Designing an antibody Fv against an Enterococcus transcriptional regulator

The target is an Enterococcus transcriptional regulator, possibly a single domain of it: MGSSNQSQLSSEQYLIAFMERMNRKELSFEDCLFLFKKEEERKTFYSQMNDFSLLRRIDRPIGGKNKIYFVLRKK

The starting Fv has these VH and VL sequences: VH: DVKLVESGGGLVKLGGSLKLSCAASGFTLSDYENSWVRQTPEKRLELVATIFGSNNFTYHPDTMKGRFTISRDNAKNTLYLQMSSLKSEDTALYYCARFPSPKNPDSDYWGQGTTLTVSS VL: DVVMTQTPLSLPVSLGDPASISCRSSQSRLENGGFAELHWYLQKPGQSPKLLIYKVSNRASGVPDKFSGSGSGTDFTLKISRVEAEDQGVYFCSQFYVVFLTFGGGTKLEIK

In silico complex, binder last:
């Protein structure tokens, strides 16, 4: 049962920590790319983003484009 | 009144173990991030561990990884730090703290600290 | 891995004089949306650290307006317009970024 730094936190845990720190109810896909600047971090994020257990993906059509967001799942 | 009170410090031999406690009153620990921070004899401050309110996950800096474990007992409103494989550089004054958050951006809370001395 | 470097390490000041303390971070994380938070703490003799300035320039609750913070990028400054005996102690800057919290090495302010 361990977690100690960014390399040991799941992508989901890191995003949730950010959301709590910044009082965010949602994150855009662009926010996530800003937070995961390194290629290895992004590859991990891409591989996990559709299978998050605590966050869920929301797709919104804005200006004719599909925008991806992440929000905490309802309890 | 928010209050944090550390206890459990003492003298421990190299390689030993010790568990620190931090009793919180005036707020519910699980509603906030809470951290252990230590102050070395040279007066430097270092984050030791953080436990988050949401889903109880924890963070430990690389320098602490594998030796220290933060935990929380919500029924007792108490924060813990389990330390093992203690080294001389772990000698410090250990504080528990609640740092500024979106709910309370202009204030912080620290306990009085509890001293750990690691001897050979 | 952010390193916060404070100068000077020791700051003797005559009563009533202004004081200035510098904090430099090894990486800027305040740019691109301001995700990092830069704080200042004061630890008076025999006491725990206590928040003085949050988010670069905002005074914490109960902090007098003689304390001011400024800076951007990697360079930050804490100023005290008139030093009094009660201002003695060690001043720390810190950077809070997501899960990472790093403190500067401290500046000891003393009345000479």
């Amino acid at each position: 049962m361990g977690s100690s730094n960014q390399s040991q936190l799941s992508s989901e845990q890191y995003l949730i920590a950010f959301m709590e720190r910044m009082n965010r109810k949602e994150l855009s896909f662009e926010d996530c790319l800003f937070l995961f600047k390194k290629e290895e971090e992004r590859k991990t994020f891409y591989s996990q983003m559709n299978d998050f257990s605590l966050l869920r993906r929301i797709d919104r059509p804005i200006g004719g484009k599909n925008k991806i967001y992440f929000v905490l799942r309802k309890k | 009144d928010v209050k944090l009170v550390e206890s459990g410090g003492g003298l421990v031999k190299l390689g030993g173990s010790l568990k620190l406690s931090c009793a919180a009153s005036g707020f519910t620990l699980s509603d906030y991030e809470n951290s252990w921070v230590r102050q070395t004899p040279e007066k430097r401050l270092e984050l030791v561990a953080t436990i988050f309110g949401s889903n109880n996950f924890t963070y430990h800096p690389d320098t602490m990884k594998g030796r220290f474990t933060i935990s929380r007992d919500n029924a007792k409103n108490t924060l813990y730090l389990q330390m093992s494989s203690l080294k001389s550089e772990d000698t410090a004054l250990y504080y528990c703290a609640r740092f500024p958050s979106p709910k309370n951006p202009d204030s912080d809370y620290w306990g009085q600290g509890t001293t750990l001395t690691v001897s050979s | 891995d952010v390193v916060m470097t404070q100068t000077p390490l020791s700051l003797p000041v005559s009563l009533g004089d202004p004081a200035s303390i510098s904090c430099r971070s090894s990486q800027s994380r305040l740019e691109n949306g301001g995700f990092a938070e830069l704080h200042w703490y004061l630890q008076k003799p025999g006491q725990s650290p206590k928040l003085l300035i949050y988010k670069v320039s905002n005074r914490a609750s109960g902090v007098p307006d003689k304390f001011s913070g400024s800076g951007s990028g990697t360079d930050f400054t804490l100023k005290i317009s008139r030093v009094e005996a009660e201002d003695q102690g060690v001043y720390f800057c810190s950077q809070f970024y997501v899960v990472f919290l790093t403190f500067g090495g401290g500046t000891k302010l003393e009345i000479k």

The site is largely helical. In the starting model, CDR-H2 lies against target Q13, I16, A17 and E20, while the VL loops cover target L9, Y14, F18, F34 and L35. Target R21 forms salt bridges with VH E33 and VL E37.

Binder residues always carry VH or VL, and residues without either belong to the target. Numbering is sequential along each chain, not an antibody scheme. All structures and effects come from comparing computer predictions, and none is measured. Each candidate is built from and compared with the incumbent, the best design so far.

1. What does VH F57Q do in CDR-H2? It is computed to be unfavorable. The phenylalanine rests against Q13 and I16, whereas the glutamine cannot be placed with confidence. A flat, nonpolar ring probably suits this helix face better than a flexible amide, though the uncertain model limits that inference. The starting design remains the incumbent.

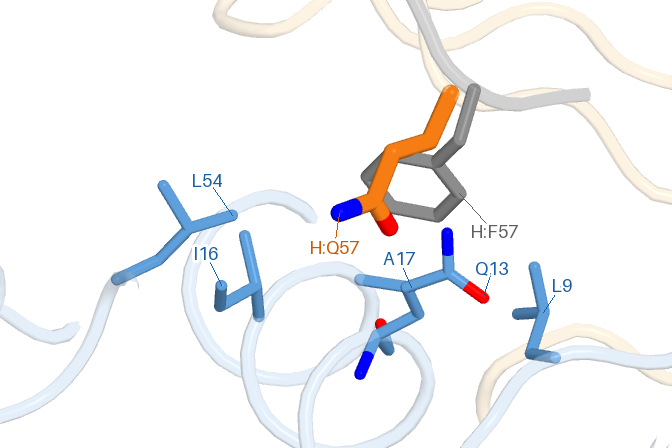
VH F57Q is shown near target L9, Q13, I16, A17 and L54, with the old side chain gray, the new one orange and target residues blue. These views use one predicted model apiece and draw its polar contacts as dashes; a bond that most other predictions lack is treated as absent in the text.

2. How does VH G53R fare in the same loop? This mutation is computed to be favorable. Glycine only grazes E20, but arginine lies against it, forms a salt bridge and adds a backbone hydrogen bond. Both its length and its positive charge could suit this acidic neighbor. The candidate becomes the incumbent.

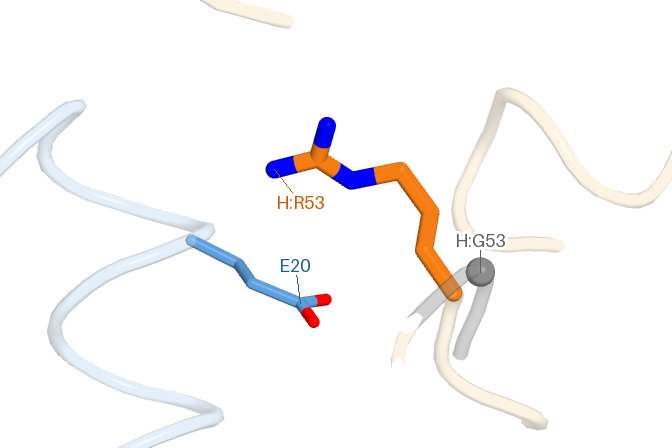
VH G53R is shown with target E20.

3. What follows from VL F96Q + Y97G in CDR-L3? The pair is computed to be unfavorable and is dropped. Glutamine touches R21 as the phenylalanine did, and glycine trades the tyrosine's faint contact with Y14 and L35 for a backbone hydrogen bond to R21. VH F57 and VH P102 gain contacts, but VL E37 loses its salt bridge to R21 and VL F100 leaves Y14. These losses may outweigh the gains.

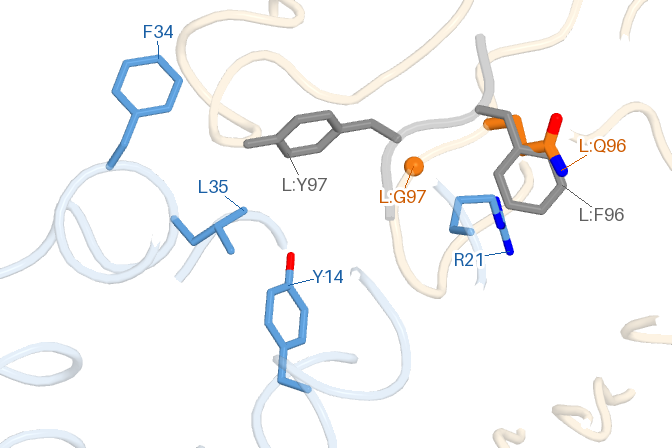
VL F96Q + Y97G is shown with target Y14, R21, F34 and L35.

4. What about VH F52W + S101T with VL Y97G? The combination is computed to be strongly unfavorable, so the incumbent stands. The larger ring at VH 52 keeps A17 and reaches E20, while VH 101 in CDR-H3 has no lasting contact either way. VL G97 again bonds to R21, but the backbone hydrogen bond from VH P100 to R21 disappears, as does the contact of VL F100 with Y14. This candidate alone cannot assign the blame.

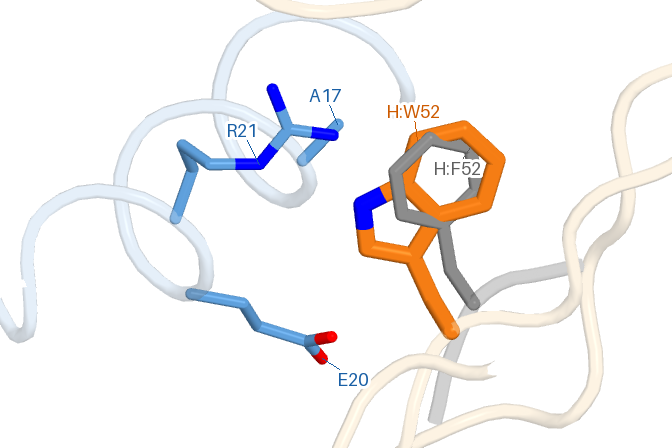
VH F52W is shown with target A17, E20 and R21.

5. What does VL Y97G do by itself? Alone, it is computed to be strongly unfavorable and is discarded. New backbone hydrogen bonds reach R21 from VL G97 and VL V98, yet R21 loses its bonds to VL E37 and VH P100, and E20 loses its hydrogen bond to VH S54. Since the tyrosine hardly touches the target, its likely job is to support the loop's shape, which flexible glycine cannot do. This mutation may account for much of the previous two outcomes.

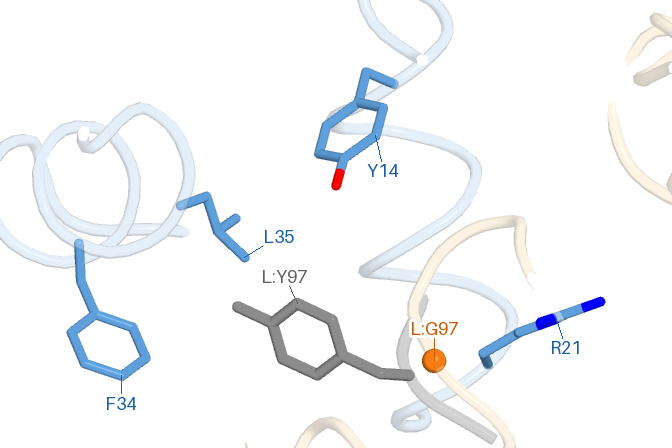
VL Y97G is shown with target Y14, R21, F34 and L35.

6. Does VL N32G in CDR-L1 matter? It is computed to be about neutral. Although the asparagine touches F34 in the starting model, it has no consistent contact in the incumbent, and neither does glycine. A backbone hydrogen bond between VH H60 and Q8 is lost without evident cost. The incumbent is unchanged.

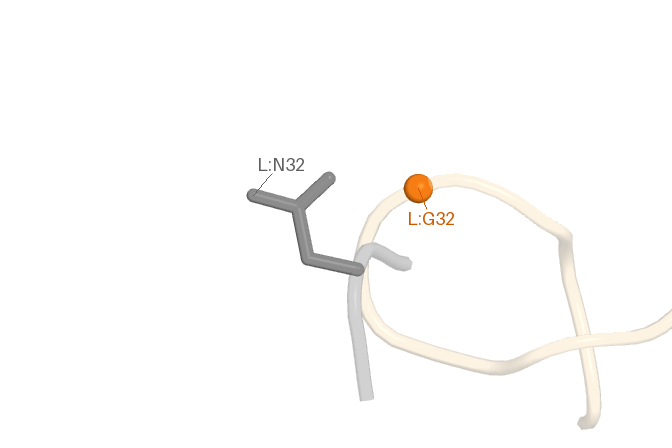
VL N32G is shown, with no target residue close enough to draw.

7. What happens with VH S101T + P102A + K103R in CDR-H3? Together they are computed to be favorable and give a new incumbent. Previously, only the proline among these residues made steady contact, with N23. Now threonine rests on R21, alanine touches M22 and hydrogen-bonds to R21 backbone to backbone, and arginine takes over N23. VL V98 also gains a backbone hydrogen bond to R21, and VH F57 reaches L9. Replacing proline frees a backbone NH and may let the loop fit the helix end, but no mutation can be credited separately.

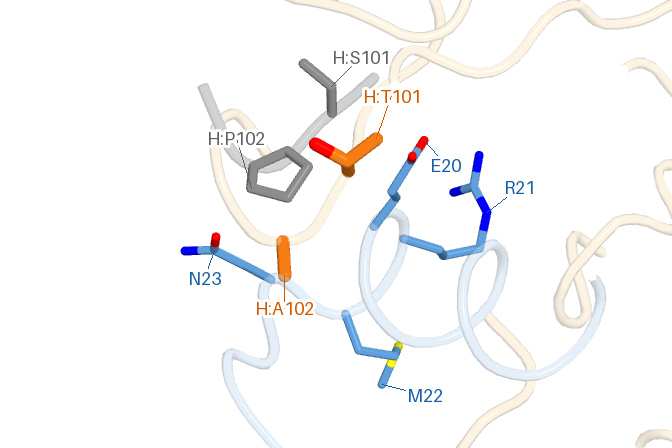
VH S101T + P102A is shown with target E20, R21, M22 and N23.

8. How does VH F52L + Y59N + R103K compare? This set is computed to be unfavorable and is not kept. Leucine still meets A17 and lysine still meets N23, but asparagine only brushes N5, Q8 and L9, where tyrosine sat against Q8. Despite some gains elsewhere, packing is lost between VH R53 and E20, VH F57 and L9, and VH T101 and R21. The smaller side chains may collectively fill the interface less well.

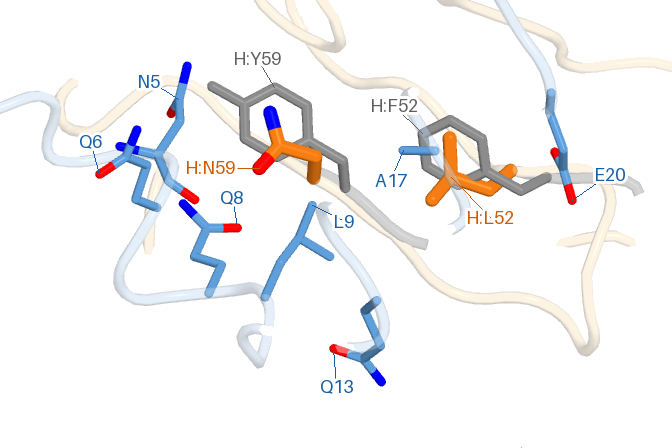
VH F52L + Y59N is shown with target N5, Q6, Q8, L9, Q13, A17 and E20.

9. What is the effect of VL E37V in CDR-L1? The effect is computed to be strongly unfavorable, leaving the incumbent in place. Glutamate lies against R21 and pairs with its charge, whereas valine touches M22 instead. VL F100 gains a backbone hydrogen bond to R21, but VH R53, VH T101 and VL V98 all lose packing. An arginine enclosed by the binder probably needs this countercharge.

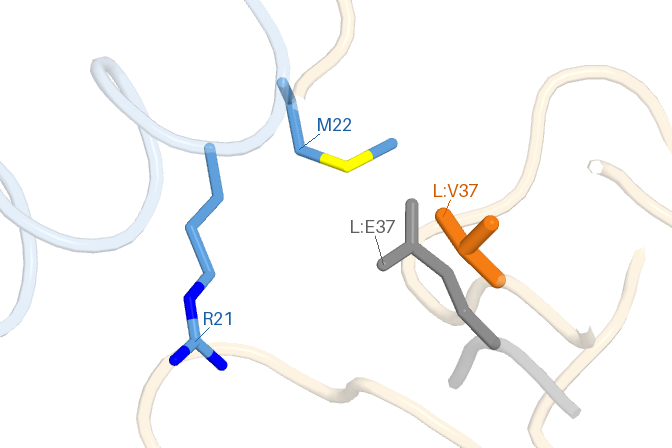
VL E37V is shown with target R21 and M22.

10. Where does VH E33Q + R53M lead? The result is computed to be essentially unchanged, and the pair is not adopted. In CDR-H1, glutamine gives up the salt bridge to R21 but replaces a like-charge approach to E20 with a hydrogen bond and packing. Methionine keeps arginine's packing and backbone hydrogen bond with E20, while VL V98 loses its bond to R21. Gains and losses may cancel, and positive charge at VH 53 seems dispensable when VH 33 is neutral.

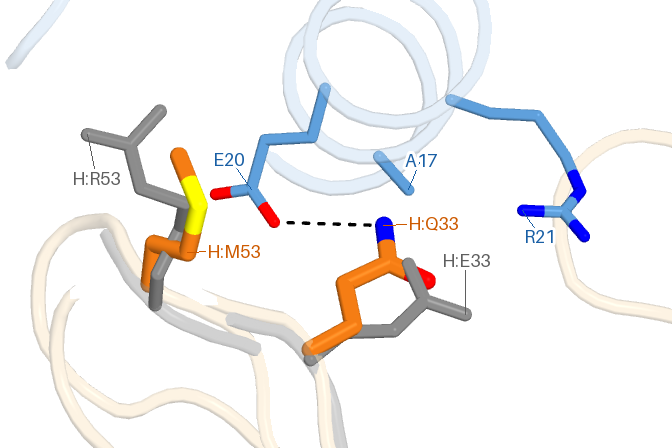
VH E33Q + R53M is shown with target A17, E20 and R21.

11. How does CDR-L3 take VL F100L? The swap is computed to be unfavorable. Phenylalanine contacts Q6 and Y14, while leucine leaves both for N5. That shift accompanies the decline but need not be its cause. The incumbent keeps phenylalanine.

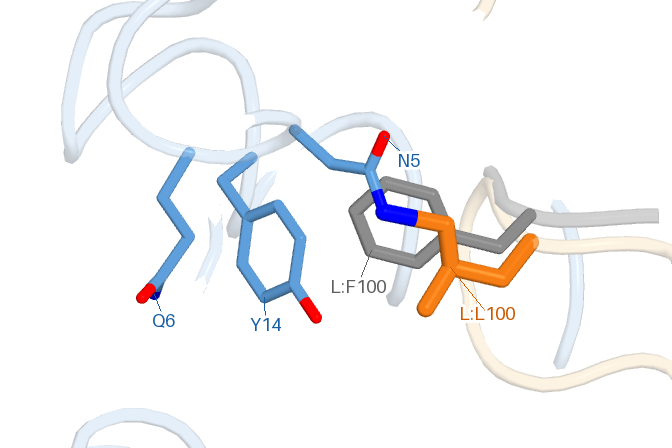
VL F100L is shown with target N5, Q6 and Y14.

12. What comes of VH S54I + VL F35Y? The two are computed to be favorable, and this candidate takes over as incumbent. In CDR-H2, serine's hydrogen bonds to E20 give way to isoleucine packing against I16, E20 and L72. In CDR-L1, tyrosine keeps F18 and F34 and exchanges L35 for M22. VH R53 loses its packing and backbone bond with E20 but regains the salt bridge, and VH E33 no longer crowds that acid. Better hydrophobic coverage and charge arrangement are plausible reasons, though neither mutation is tested alone.

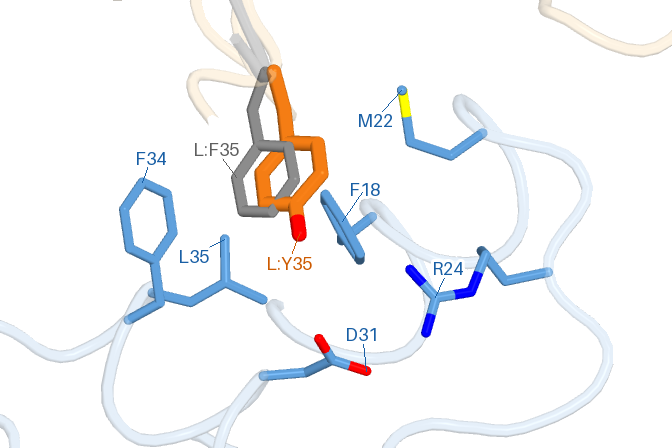
VL F35Y is shown with target F18, M22, R24, D31, F34 and L35.

13. What does VL F96D do in CDR-L3? It is computed to be strongly unfavorable and is set aside. Aspartate forms a salt bridge with R21, where the ring used to rest. Although other contacts appear, R21 loses its salt bridge to VL E37 and its hydrogen bond to VH P100, and VH R103 leaves N23. The added acid appears to displace existing partners while removing a useful nonpolar surface.

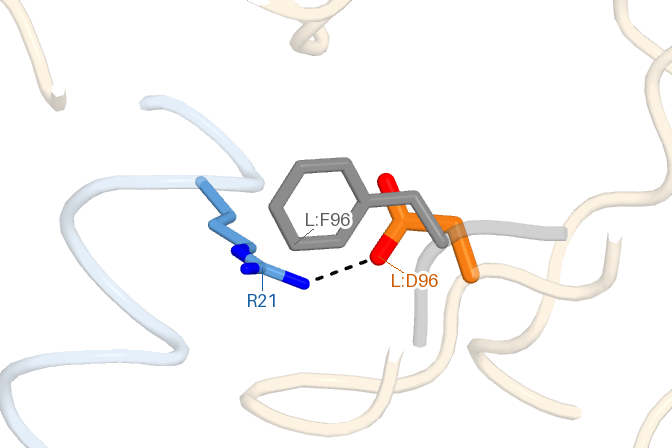
VL F96D is shown with target R21.

14. Does VL F100Y make a difference? It is computed to be roughly neutral. Either ring lies against Y14, and the added hydroxyl finds no new partner. The incumbent stays.

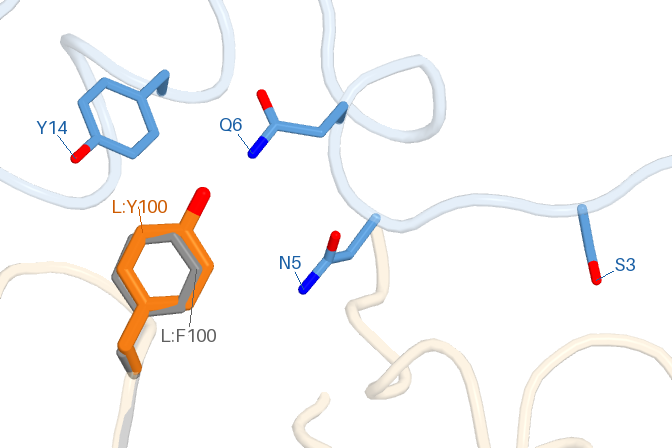
VL F100Y is shown with target S3, N5, Q6 and Y14.

15. And how does VL F100S fare? This mutation is also computed to be about neutral and is not carried forward. Serine loses Y14 and holds no lasting contact, while VH Y59 gains L9 and VH F57 loses A17. A ring is therefore not essential in this incumbent. The contacts do not explain why leucine, tested on an earlier incumbent, does worse.

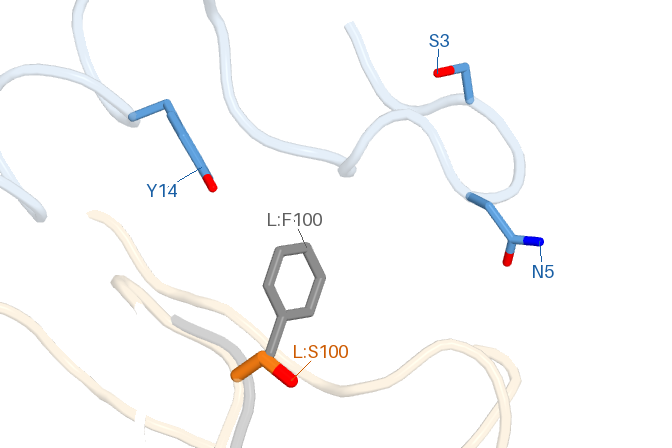
VL F100S is shown with target S3, N5 and Y14.

The best design overall is candidate 12, carrying VH G53R + S54I + S101T + P102A + K103R and VL F35Y. It is computed to be far more favorable than the start, with a confidently predicted interface.

Its sequences are: VH: DVKLVESGGGLVKLGGSLKLSCAASGFTLSDYENSWVRQTPEKRLELVATIFRINNFTYHPDTMKGRFTISRDNAKNTLYLQMSSLKSEDTALYYCARFPTARNPDSDYWGQGTTLTVSS VL: DVVMTQTPLSLPVSLGDPASISCRSSQSRLENGGYAELHWYLQKPGQSPKLLIYKVSNRASGVPDKFSGSGSGTDFTLKISRVEAEDQGVYFCSQFYVVFLTFGGGTKLEIK

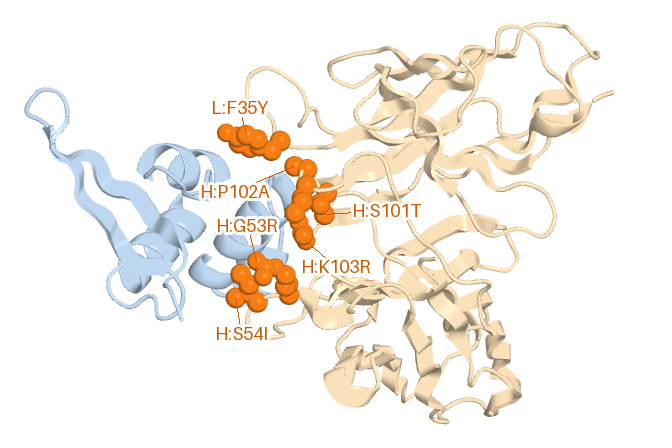
The final complex is shown with the target pale blue, the binder pale orange and side chains that differ from the start as orange spheres.

The predictions favor a binder organized around target R21, with glutamate at VL 37 for its charge, phenylalanine at VL 96 against its side chain, and backbone hydrogen bonds from CDR-H3 and VL V98. As a group, VH T101, A102 and R103 suit the stretch from R21 to N23. Beside E20, they favor a long side chain at VH 53, either arginine or, with VH Q33, methionine.

Around this center, the models favor nonpolar coverage: an aromatic ring at VH 57 over Q13 and I16, and the pairing of VH I54 near I16 and L72 with VL Y35 over F18, M22 and F34. VL 32 tolerates glycine, and VL 100 accepts tyrosine or serine. The predictions argue against glycine at VL 97, valine at VL 37, aspartate at VL 96, glutamine at VH 57, leucine at VL 100 and shrinking VH 52, 59 and 103 together. Above all, they disfavor gaining a new bond to R21 at the expense of its links to VL E37 and VH P100.